Side-chain substitutions in a nanobody against FK506-binding protein 1A

The target is FK506-binding protein 1A from leotiomyceta: MTIPQLDGLQIEVQQEGQGTRETRRGDNVDVHYKGVLTSGKKFDASYDRGEPLNFTVGQGQVIKGWDEGLLGMKIGEKRKLTIAPHLAYGNRAVGGIIPANSTLIFETELVGIKGVQKGE

The starting nanobody (VHH), numbered sequentially along its chain, is: EVQLVESGGGLVQPGRSLTLSCAASGFTVDSAGMGWYRQAPGKQRELVAAIVSPNIYYADSVKGRFTISRDNAKNSIYLQMNSLRPEDTALYYCAAWKLPKDRIYWGQGTQVTVSS

The two are predicted to dock like this:
Amino acid sequence: MTIPQLDGLQIEVQQEGQGTRETRRGDNVDVHYKGVLTSGKKFDASYDRGEPLNFTVGQGQVIKGWDEGLLGMKIGEKRKLTIAPHLAYGNRAVGGIIPANSTLIFETELVGIKGVQKGE
Amino acid sequence: EVQLVESGGGLVQPGRSLTLSCAASGFTVDSAGMGWYRQAPGKQRELVAAIVSPNIYYADSVKGRFTISRDNAKNSIYLQMNSLRPEDTALYYCAAWKLPKDRIYWGQGTQVTVSS
């Protein structure tokens, strides 16, 4: 049985990860990212701060496009996520830097999974 | 506990300058996107300037007059406001975010009034 692709979420693997362990709901992960609007305007980047974002996948700590789009990643994998507004911030303007009804593009890199060594 | 505390607002004459300060606690200012917003009476809150390192953004209405900066040692950001105009009158807010998280932290605001 194939899991249907989530409507409004496009996932493009840009770099393969290592090992066989894939992210799943409940994992505590470290993720580097760069977020841009479709215009190319950057609204945030963890790389520029020198530390990845830490969160637990699948618990609504991040936008839904991330909670779904970062499942099945191996450590070191890079993904480009194109996320429609209903999987992001919808009709809310956020921080004045993301307009209402924005499609968001994230380049993401799974840096680590807590309790998992690289290559597992 | 994340806290943002703005200071430096006041009443100034047109053409003068002010420096706003925002002291952060509960996180380091270099670990987040940071910005200054303002809300004039009867208007929506708007972004004035933001640091998303290494990039800096300004609203068109303040380009060339306002400068945002960050001091990691003091865990603070600043807004240098030059050539102030009556239309710059507003309550100015410091803000911090790590998008894609769905939360923006706000300070209580500091009032800037530009009037003869």
């Amino acid at each position: 049985m194939t899991i249907p692709q989530l409507d409004g979420l496009q996932i493009e693997v840009q770099q393969e990860g290592q090992g066989t362990r894939e992210t799943r709901r409940g994992d505590n992960v470290d993720v580097h990212y760069k977020g841009v609007l479709t215009s190319g305007k950057k609204f945030d980047a963890s790389y520029d701060r020198g530390e990845p974002l830490n969160f637990t996948v699948g618990q609504g700590q991040v936008i839904k496009g991330w909670d779904e789009g970062l499942l099945g990643m191996k450590i070191g994998e890079k993904r480009k996520l194109t996320i429609a507004p209903h999987l992001a911030y919808g009709n809310r303007a956020v921080g004045g830097i993301i307009p209402a009804n924005s499609t968001l593009i994230f380049e993401t890199e799974l840096v680590g999974i807590k309790g998992v060594q690289k290559g597992e | 506990e994340v806290q943002l505390v703005e200071s430096g607002g006041g009443l100034v004459q047109p053409g003068r300058s002010l420096t706003l300060s925002c002291a952060a606690s509960g996180f380091t200012v270099d670990s987040a996107g940071m910005g200054w917003y303002r809300q004039a009476p009867g208007k929506q809150r708007e972004l004035v300037a933001a640091i998303v390192s290494p990039n800096i953004y300004y609203a068109d209405s303040v380009k060339g007059r306002f400068t945002i900066s960050r001091d990691n040692a003091k865990n603070s950001i600043y807004l240098q406001m030059n050539s102030l105009r009556p239309e710059d009158t507003a309550l100015y807010y410091c803000a911090a975010w790590k998008l894609p998280k769905d939360r923006i932290y706000w300070g209580q605001g500091t009032q800037v009034t530009v009037s003869s």

Every structure and binding outcome described here is computed, and none has been measured.

The first step, Ser53→Arg in CDR2, leaves predicted binding about the same. The serine only grazes the target's Asp48, and the arginine variant cannot be placed with confidence, so its contacts are unknown. The starting design remains the template, the best design so far and the one on which each substitution is made.

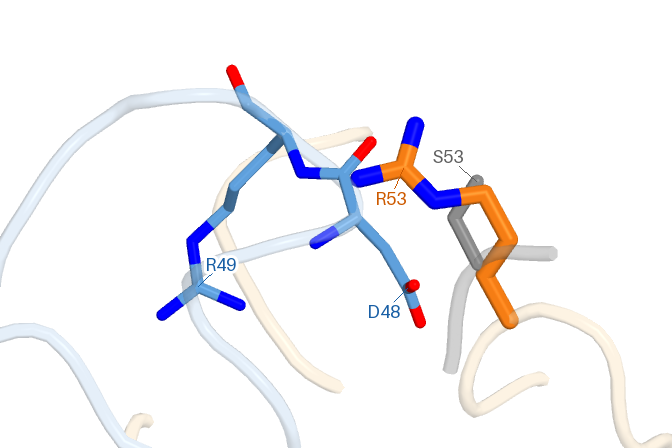
Ser53→Arg near the target's Asp48 and Arg49, with the old side chain gray, the new one orange and target residues blue. Throughout, dashed lines are the polar contacts of just the one model drawn; the text follows the consensus of the predictions, so the two can differ.

Pro100→Gln, in CDR3, is predicted to impair binding. The proline sits in a pocket formed by the target's Tyr33, Leu53, Val62, Ile63, Trp66 and Phe106, while its backbone hydrogen-bonds to the target's Tyr89 and Ile63 main chain. The variant has no reliable pose, but a flexible, polar amide is probably a poor match for this hydrophobic lining.

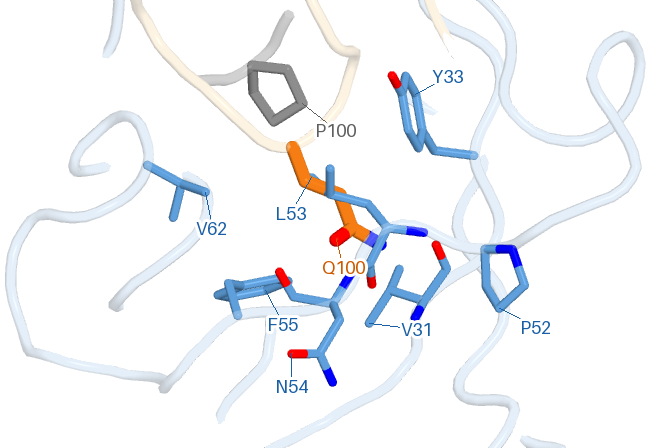
Pro100→Gln, laid onto the template's pose, with target residues including Tyr33, Leu53, Phe55 and Val62.

The calculation is indifferent to Asn55→His in CDR2. Where the asparagine just reaches the target's Lys42, the histidine rests against it and forms a hydrogen bond. These added contacts bring no evident benefit, and the template keeps Asn55.

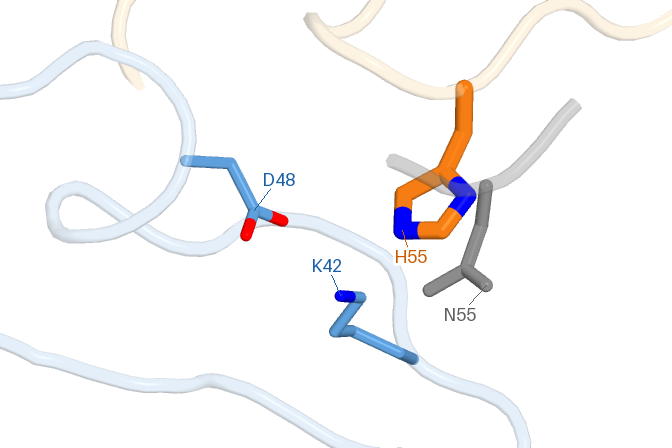
Asn55→His beside the target's Lys42 and Asp48.

Pro100→Phe is disfavored by the calculation. An aromatic ring might seem suited to the target's Tyr33, Trp66 and Phe106, yet the proline's well-defined seat gives way to an uncertain pose. This suggests that the pocket asks for a particular shape as well as hydrophobicity.

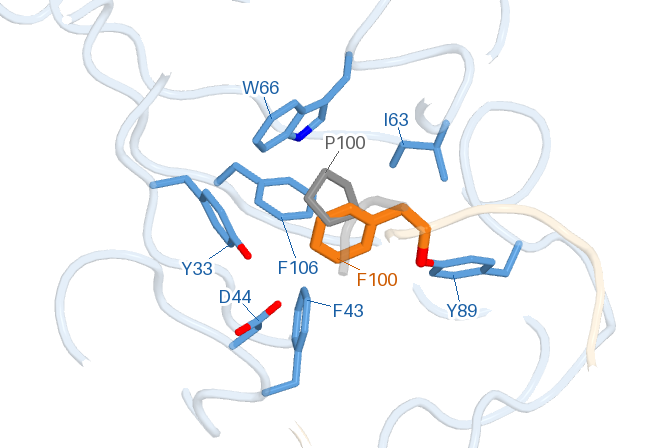
Pro100→Phe among target residues including Tyr33, Trp66, Tyr89 and Phe106.

In CDR1, Ser31→Arg makes little difference to predicted binding. The arginine retains the serine's backbone hydrogen bond to the target's Arg49, adds another to that residue's main chain, and forms a salt bridge with the target's Glu51. The cost of desolvating and ordering a long side chain may cancel these gains. Ser31 stays.

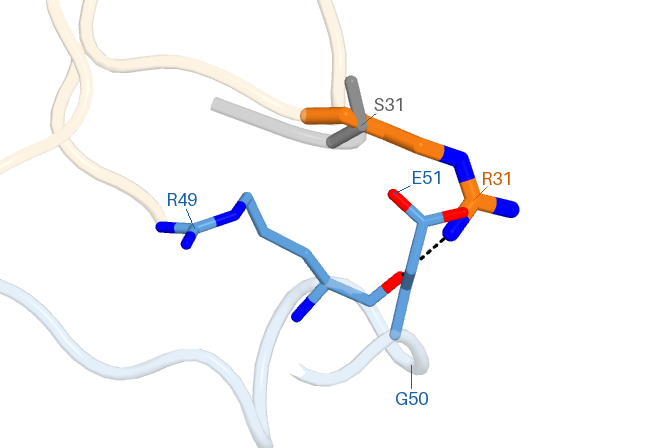
Ser31→Arg with the target's Arg49, Gly50 and Glu51.

Next door, Ala32→Asp is predicted to impair binding. The alanine lies at the edge of contact with the target's Arg49, so an acid might be expected to find a partner there. The variant yields no dependable structure, however, and the contacts cannot explain the loss.

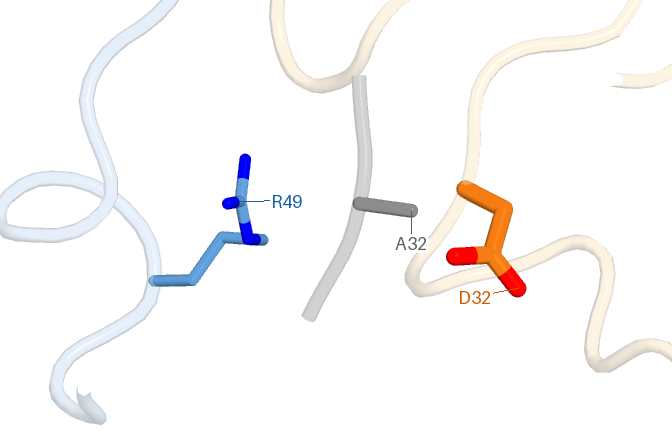
Ala32→Asp beside the target's Arg49.

The calculation disfavors Pro100→Leu in CDR3. Leucine keeps the aliphatic character that proline brings to the pocket, but the modelled complex becomes uncertain. One plausible reason is that the proline ring restrains the backbone, holding the loop ready for its hydrogen bonds to the target's Ile63 and Tyr89.

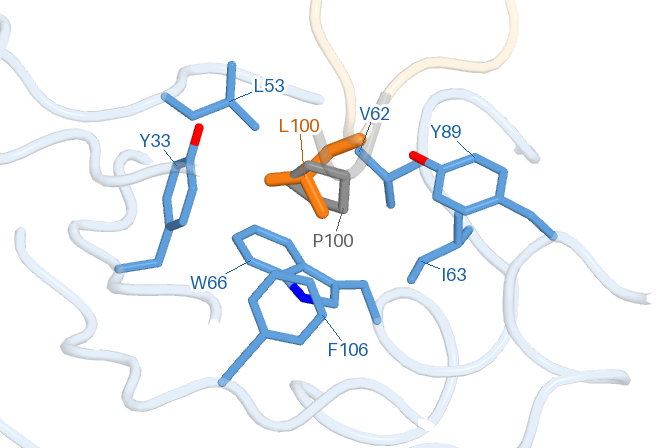
Pro100→Leu with target residues including Ile63, Trp66, Tyr89 and Phe106.

Trp97→Tyr, also in CDR3, is essentially neutral in the calculation. The tryptophan has no persistent contact with the target, whereas the tyrosine lies against the target's Gly95 and hydrogen-bonds to its backbone. Reaching the loop in this way is not enough to change the template.

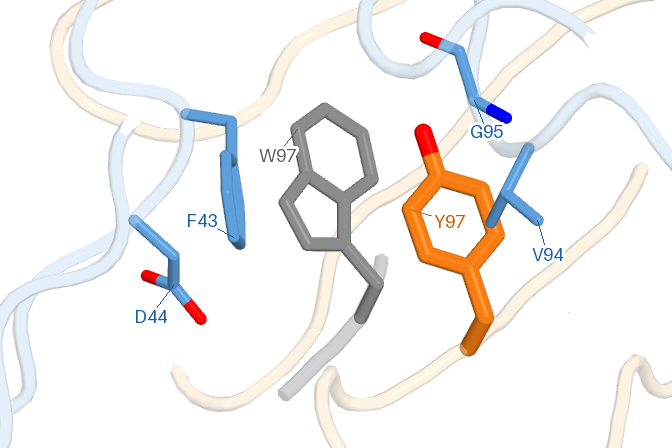
Trp97→Tyr with the target's Phe43, Asp44, Val94 and Gly95.

Gly33→Leu, in CDR1, is predicted to improve binding greatly. Glycine makes no lasting contact, while leucine nestles against Val94, Gly95 and Ile97 in a target loop. The binder's Ala50 now meets the target's Gly95 too, and its Trp97 meets the target's Tyr89 and Val94. In exchange, the binder's Ser31 loses its hydrogen bond to the target's Arg49, and Lys98 and Pro100 lose contact with the target's Leu53 and Val62, respectively. The leucine probably fills a gap and buries the loop's nonpolar surface. This variant becomes the template.

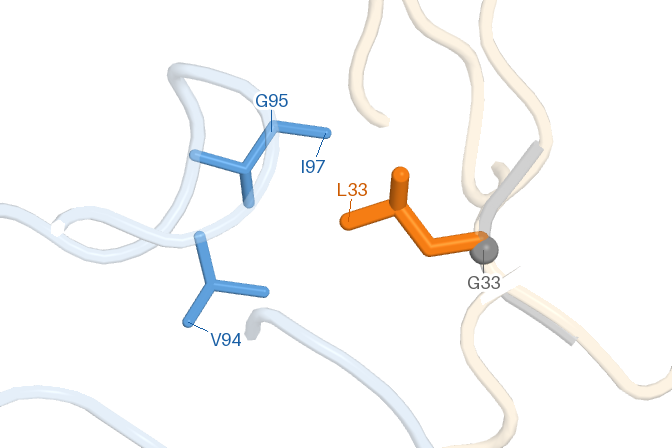
Gly33→Leu, with the old binder laid onto the new pose, against the target's Val94, Gly95 and Ile97.

On this template, Trp97→Gln is favored by the calculation. The tryptophan presses against the target's Tyr89 and Val94, which the smaller glutamine only brushes. The binder's Pro100 gains packing with the target's Val62 and Ile63 while leaving Tyr33, and the binder's Leu99 parts from the target's Ile98. Removing bulk may let CDR3 settle more comfortably into the pocket. Gln97 is carried forward with Leu33.

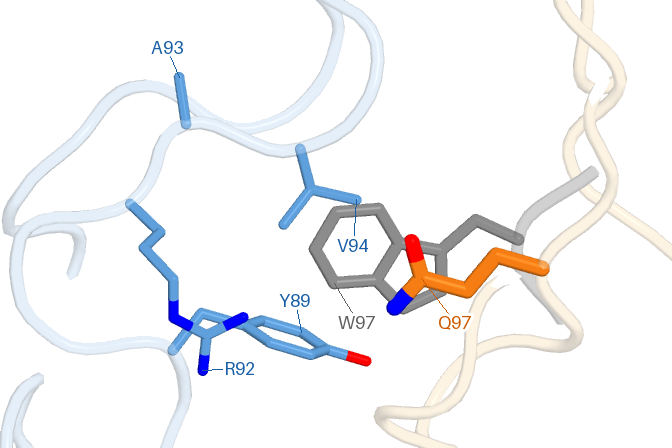
Trp97→Gln near the target's Tyr89, Arg92, Ala93 and Val94.

Pro100→Val is predicted to impair binding. Valine preserves the backbone hydrogen bonds to the target's Ile63 and Tyr89 and still touches Trp66 and Phe106, but it gives up the packing against Leu53, Val62 and Ile63 in the pocket wall. The binder's Leu99 also loses its backbone hydrogen bond to the target's Tyr33, while gaining contact with Asp44. Even a side chain of similar size seems unable to reproduce the ring's fit.

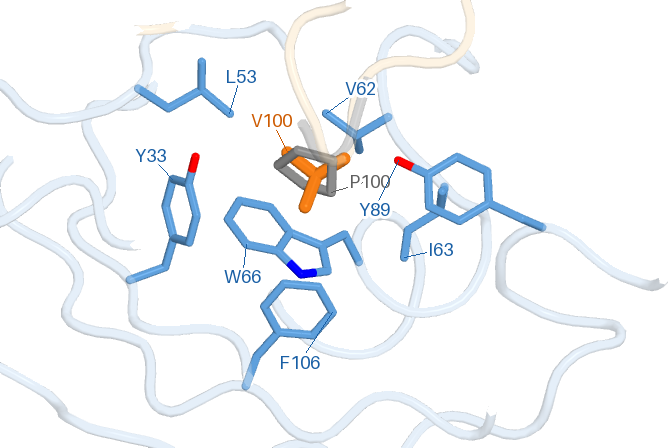
Pro100→Val with target residues including Leu53, Val62, Ile63, Trp66 and Phe106.

The calculation strongly disfavors Lys101→Leu in CDR3. Both residues lie against the target's Gln61 and make a backbone hydrogen bond to its Tyr89, but only lysine can donate a side-chain hydrogen bond to the main chain of the target's Asn54. The binder's Asp102 also comes away from Tyr89, although Leu99 regains the target's Ile98. Loss of the lysine's charged tip is the likeliest cause.

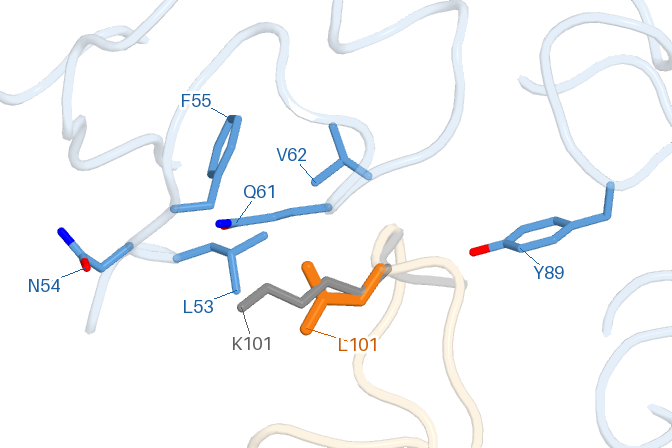
Lys101→Leu with target residues including Asn54, Gln61 and Tyr89.

Pro54→Glu, in CDR2, is strongly favored by the calculation. Proline scarcely reaches the target's Lys42, whereas glutamate forms a salt bridge with it, despite lying near the target's Asp48. In CDR1, Thr28 gains a hydrogen bond to the target's Glu51, and Asp30 settles against the target's Arg49 while approaching the like charge of Glu51. The salt bridge and CDR1 contacts apparently outweigh the repulsions, and freeing the backbone from proline may also help. Glu54 joins the template.

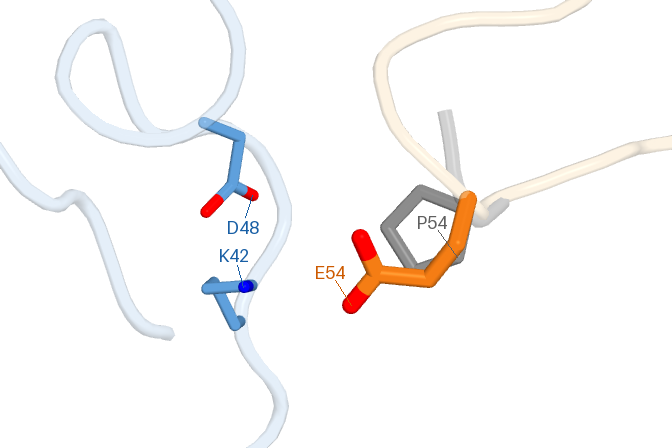
Pro54→Glu with the target's Lys42 and Asp48.

Val52→Trp, in the same loop, is predicted to impair binding severely. Valine fits against the target's Asp44 and Ile97. Tryptophan keeps the Asp44 contact and hydrogen-bonds to the backbone of the target's Phe43, but loses Ile97. The binder's Thr28 and Asp30 also lose their hydrogen bonds to the target's Glu51 and Arg49, which suggests that the large ring displaces neighboring parts of the interface.

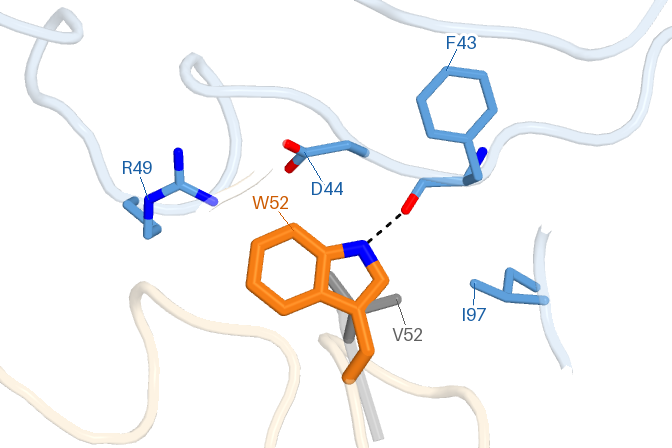
Val52→Trp with the target's Phe43, Asp44, Arg49 and Ile97.

Pro100→Leu, now made on the template carrying Leu33, Glu54 and Gln97, is heavily disfavored by the calculation. Leucine occupies the pocket and keeps the backbone bond to the target's Ile63, but it trades the target's Val62 for Tyr33, and the hydrogen bond to the target's Tyr89 passes to the binder's Leu99. Farther away, the binder's Thr28 and Val52 lose the target's Glu51 and Asp44, respectively. Accommodating leucine appears to shift the binder's whole seating.

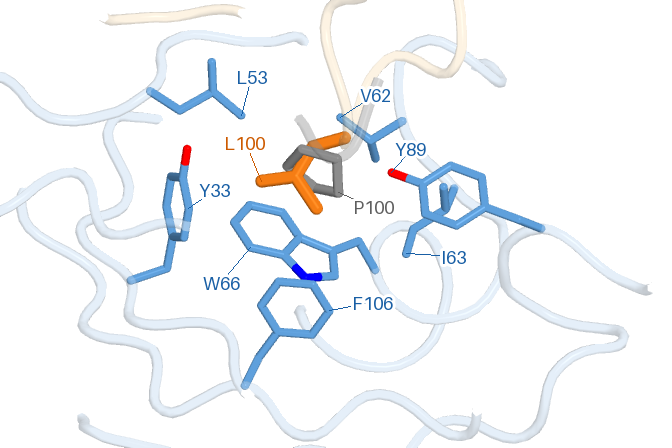
Pro100→Leu with target residues including Tyr33, Val62, Ile63 and Tyr89.

Predicted binding is sharply impaired by Ser53→Glu in CDR2. In this template the serine lightly touches the target's Lys42, Phe43, Asp44 and Asp48. The variant has no trustworthy pose, but repulsion from those aspartates, next to the binder's own Glu54, is a reasonable guess. Charge seems a likelier cause than size, since arginine is tolerated here, albeit on the starting design.

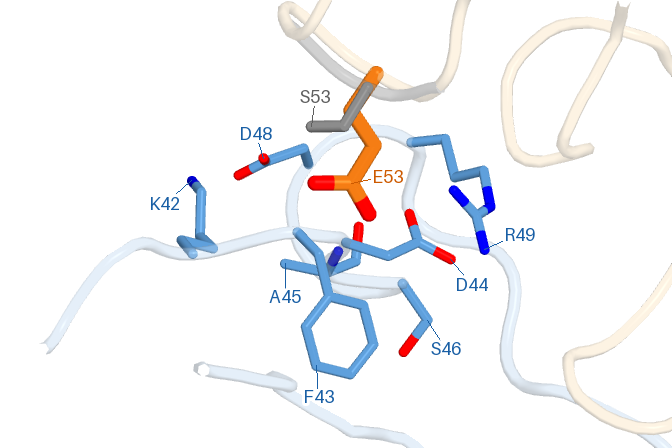
Ser53→Glu, laid onto the template's pose, with target residues including Lys42, Asp44 and Asp48.

Leu99→Tyr, in CDR3, is strongly disfavored by the calculation. The leucine lies against the target's Phe43 and Tyr89, with its backbone hydrogen-bonded to the target's Tyr33. The tyrosine variant cannot be positioned reliably. A longer, rigid ring with a polar tip may not fit this space.

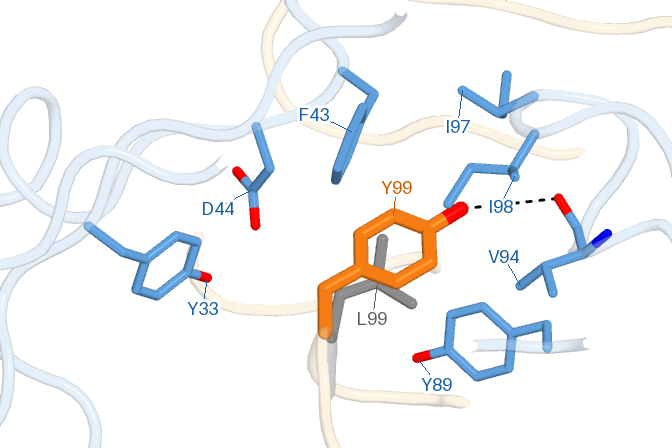
Leu99→Tyr with target residues including Tyr33, Phe43 and Tyr89.

Leu99→Trp is predicted to impair binding by a wide margin. Tryptophan keeps the leucine's contacts with the target's Tyr33 and Phe43 and extends to its Val94, Ile97 and Ile98. However, both this position and the binder's Asp102 lose their packing against the target's Tyr89, and the binder's Thr28 loses its bond to Glu51. The extra hydrophobic contact seems a poor exchange for the fit around Tyr89.

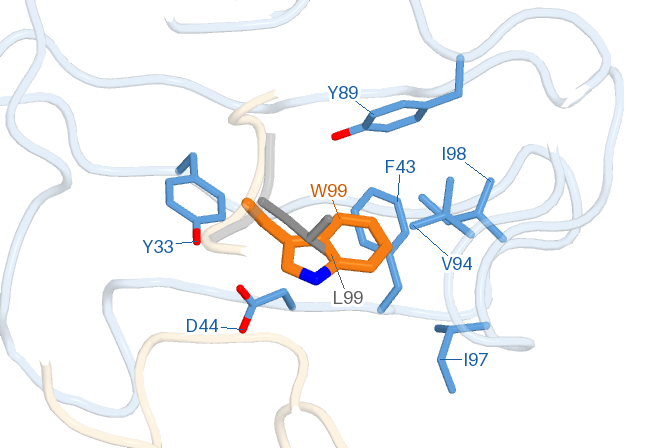
Leu99→Trp with target residues including Phe43, Tyr89, Val94, Ile97 and Ile98.

The calculation heavily disfavors Leu99→His. No well-defined complex emerges to show what becomes of the leucine's contacts with the target's Tyr33, Phe43 and Tyr89. Histidine is close to leucine in size, so bulk alone is an unlikely explanation. Taken with tyrosine and tryptophan, it points to a preference for a branched aliphatic side chain over a flat ring bearing a polar group.

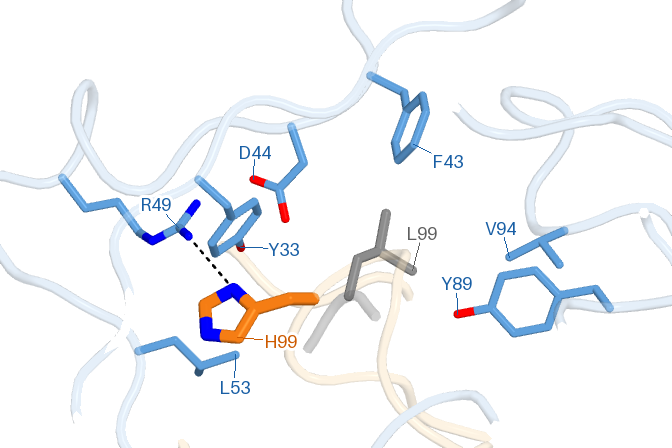
Leu99→His with target residues including Tyr33, Phe43, Asp44 and Tyr89.

The best design overall combines Gly33→Leu, Pro54→Glu and Trp97→Gln. It is predicted to bind far better than the starting nanobody, and its interface is modelled with confidence. Its sequence is: EVQLVESGGGLVQPGRSLTLSCAASGFTVDSALMGWYRQAPGKQRELVAAIVSENIYYADSVKGRFTISRDNAKNSIYLQMNSLRPEDTALYYCAAQKLPKDRIYWGQGTQVTVSS

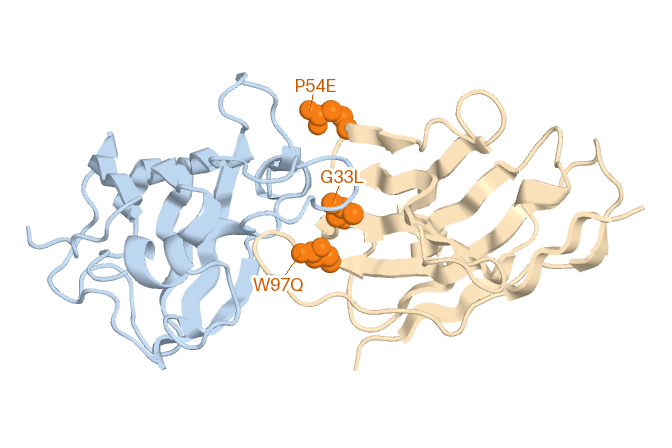
The whole final complex, with the target pale blue, the binder pale orange, and the binder's Leu33, Glu54 and Gln97 side chains as orange spheres.

Against this target, the predictions favor a binder anchored by Leu99, Pro100 and Lys101 in CDR3. Proline suits the pocket around the target's Trp66 and Phe106 better than glutamine, phenylalanine, leucine or valine. Leucine is preferred beside the target's Phe43 and Tyr89, and lysine supplies a hydrogen bond to the target's Asn54 backbone. The binder's Asp102 adds a salt bridge to the target's Arg92, though no substitution tests its importance.

Around that anchor, the calculation favors an aliphatic side chain at binder position 33 to cover the target loop from Val94 to Ile97, an acid at position 54 to pair with the target's Lys42, a compact valine at position 52 and, with Leu33 present, glutamine over tryptophan at position 97. It argues against aromatic rings at binder positions 52, 99 and 100, acids at 32 and 53, and leucine at 101. Added polar contacts at positions 31 and 55 leave predicted binding about the same, so a new contact is best judged together with what happens across the rest of the interface.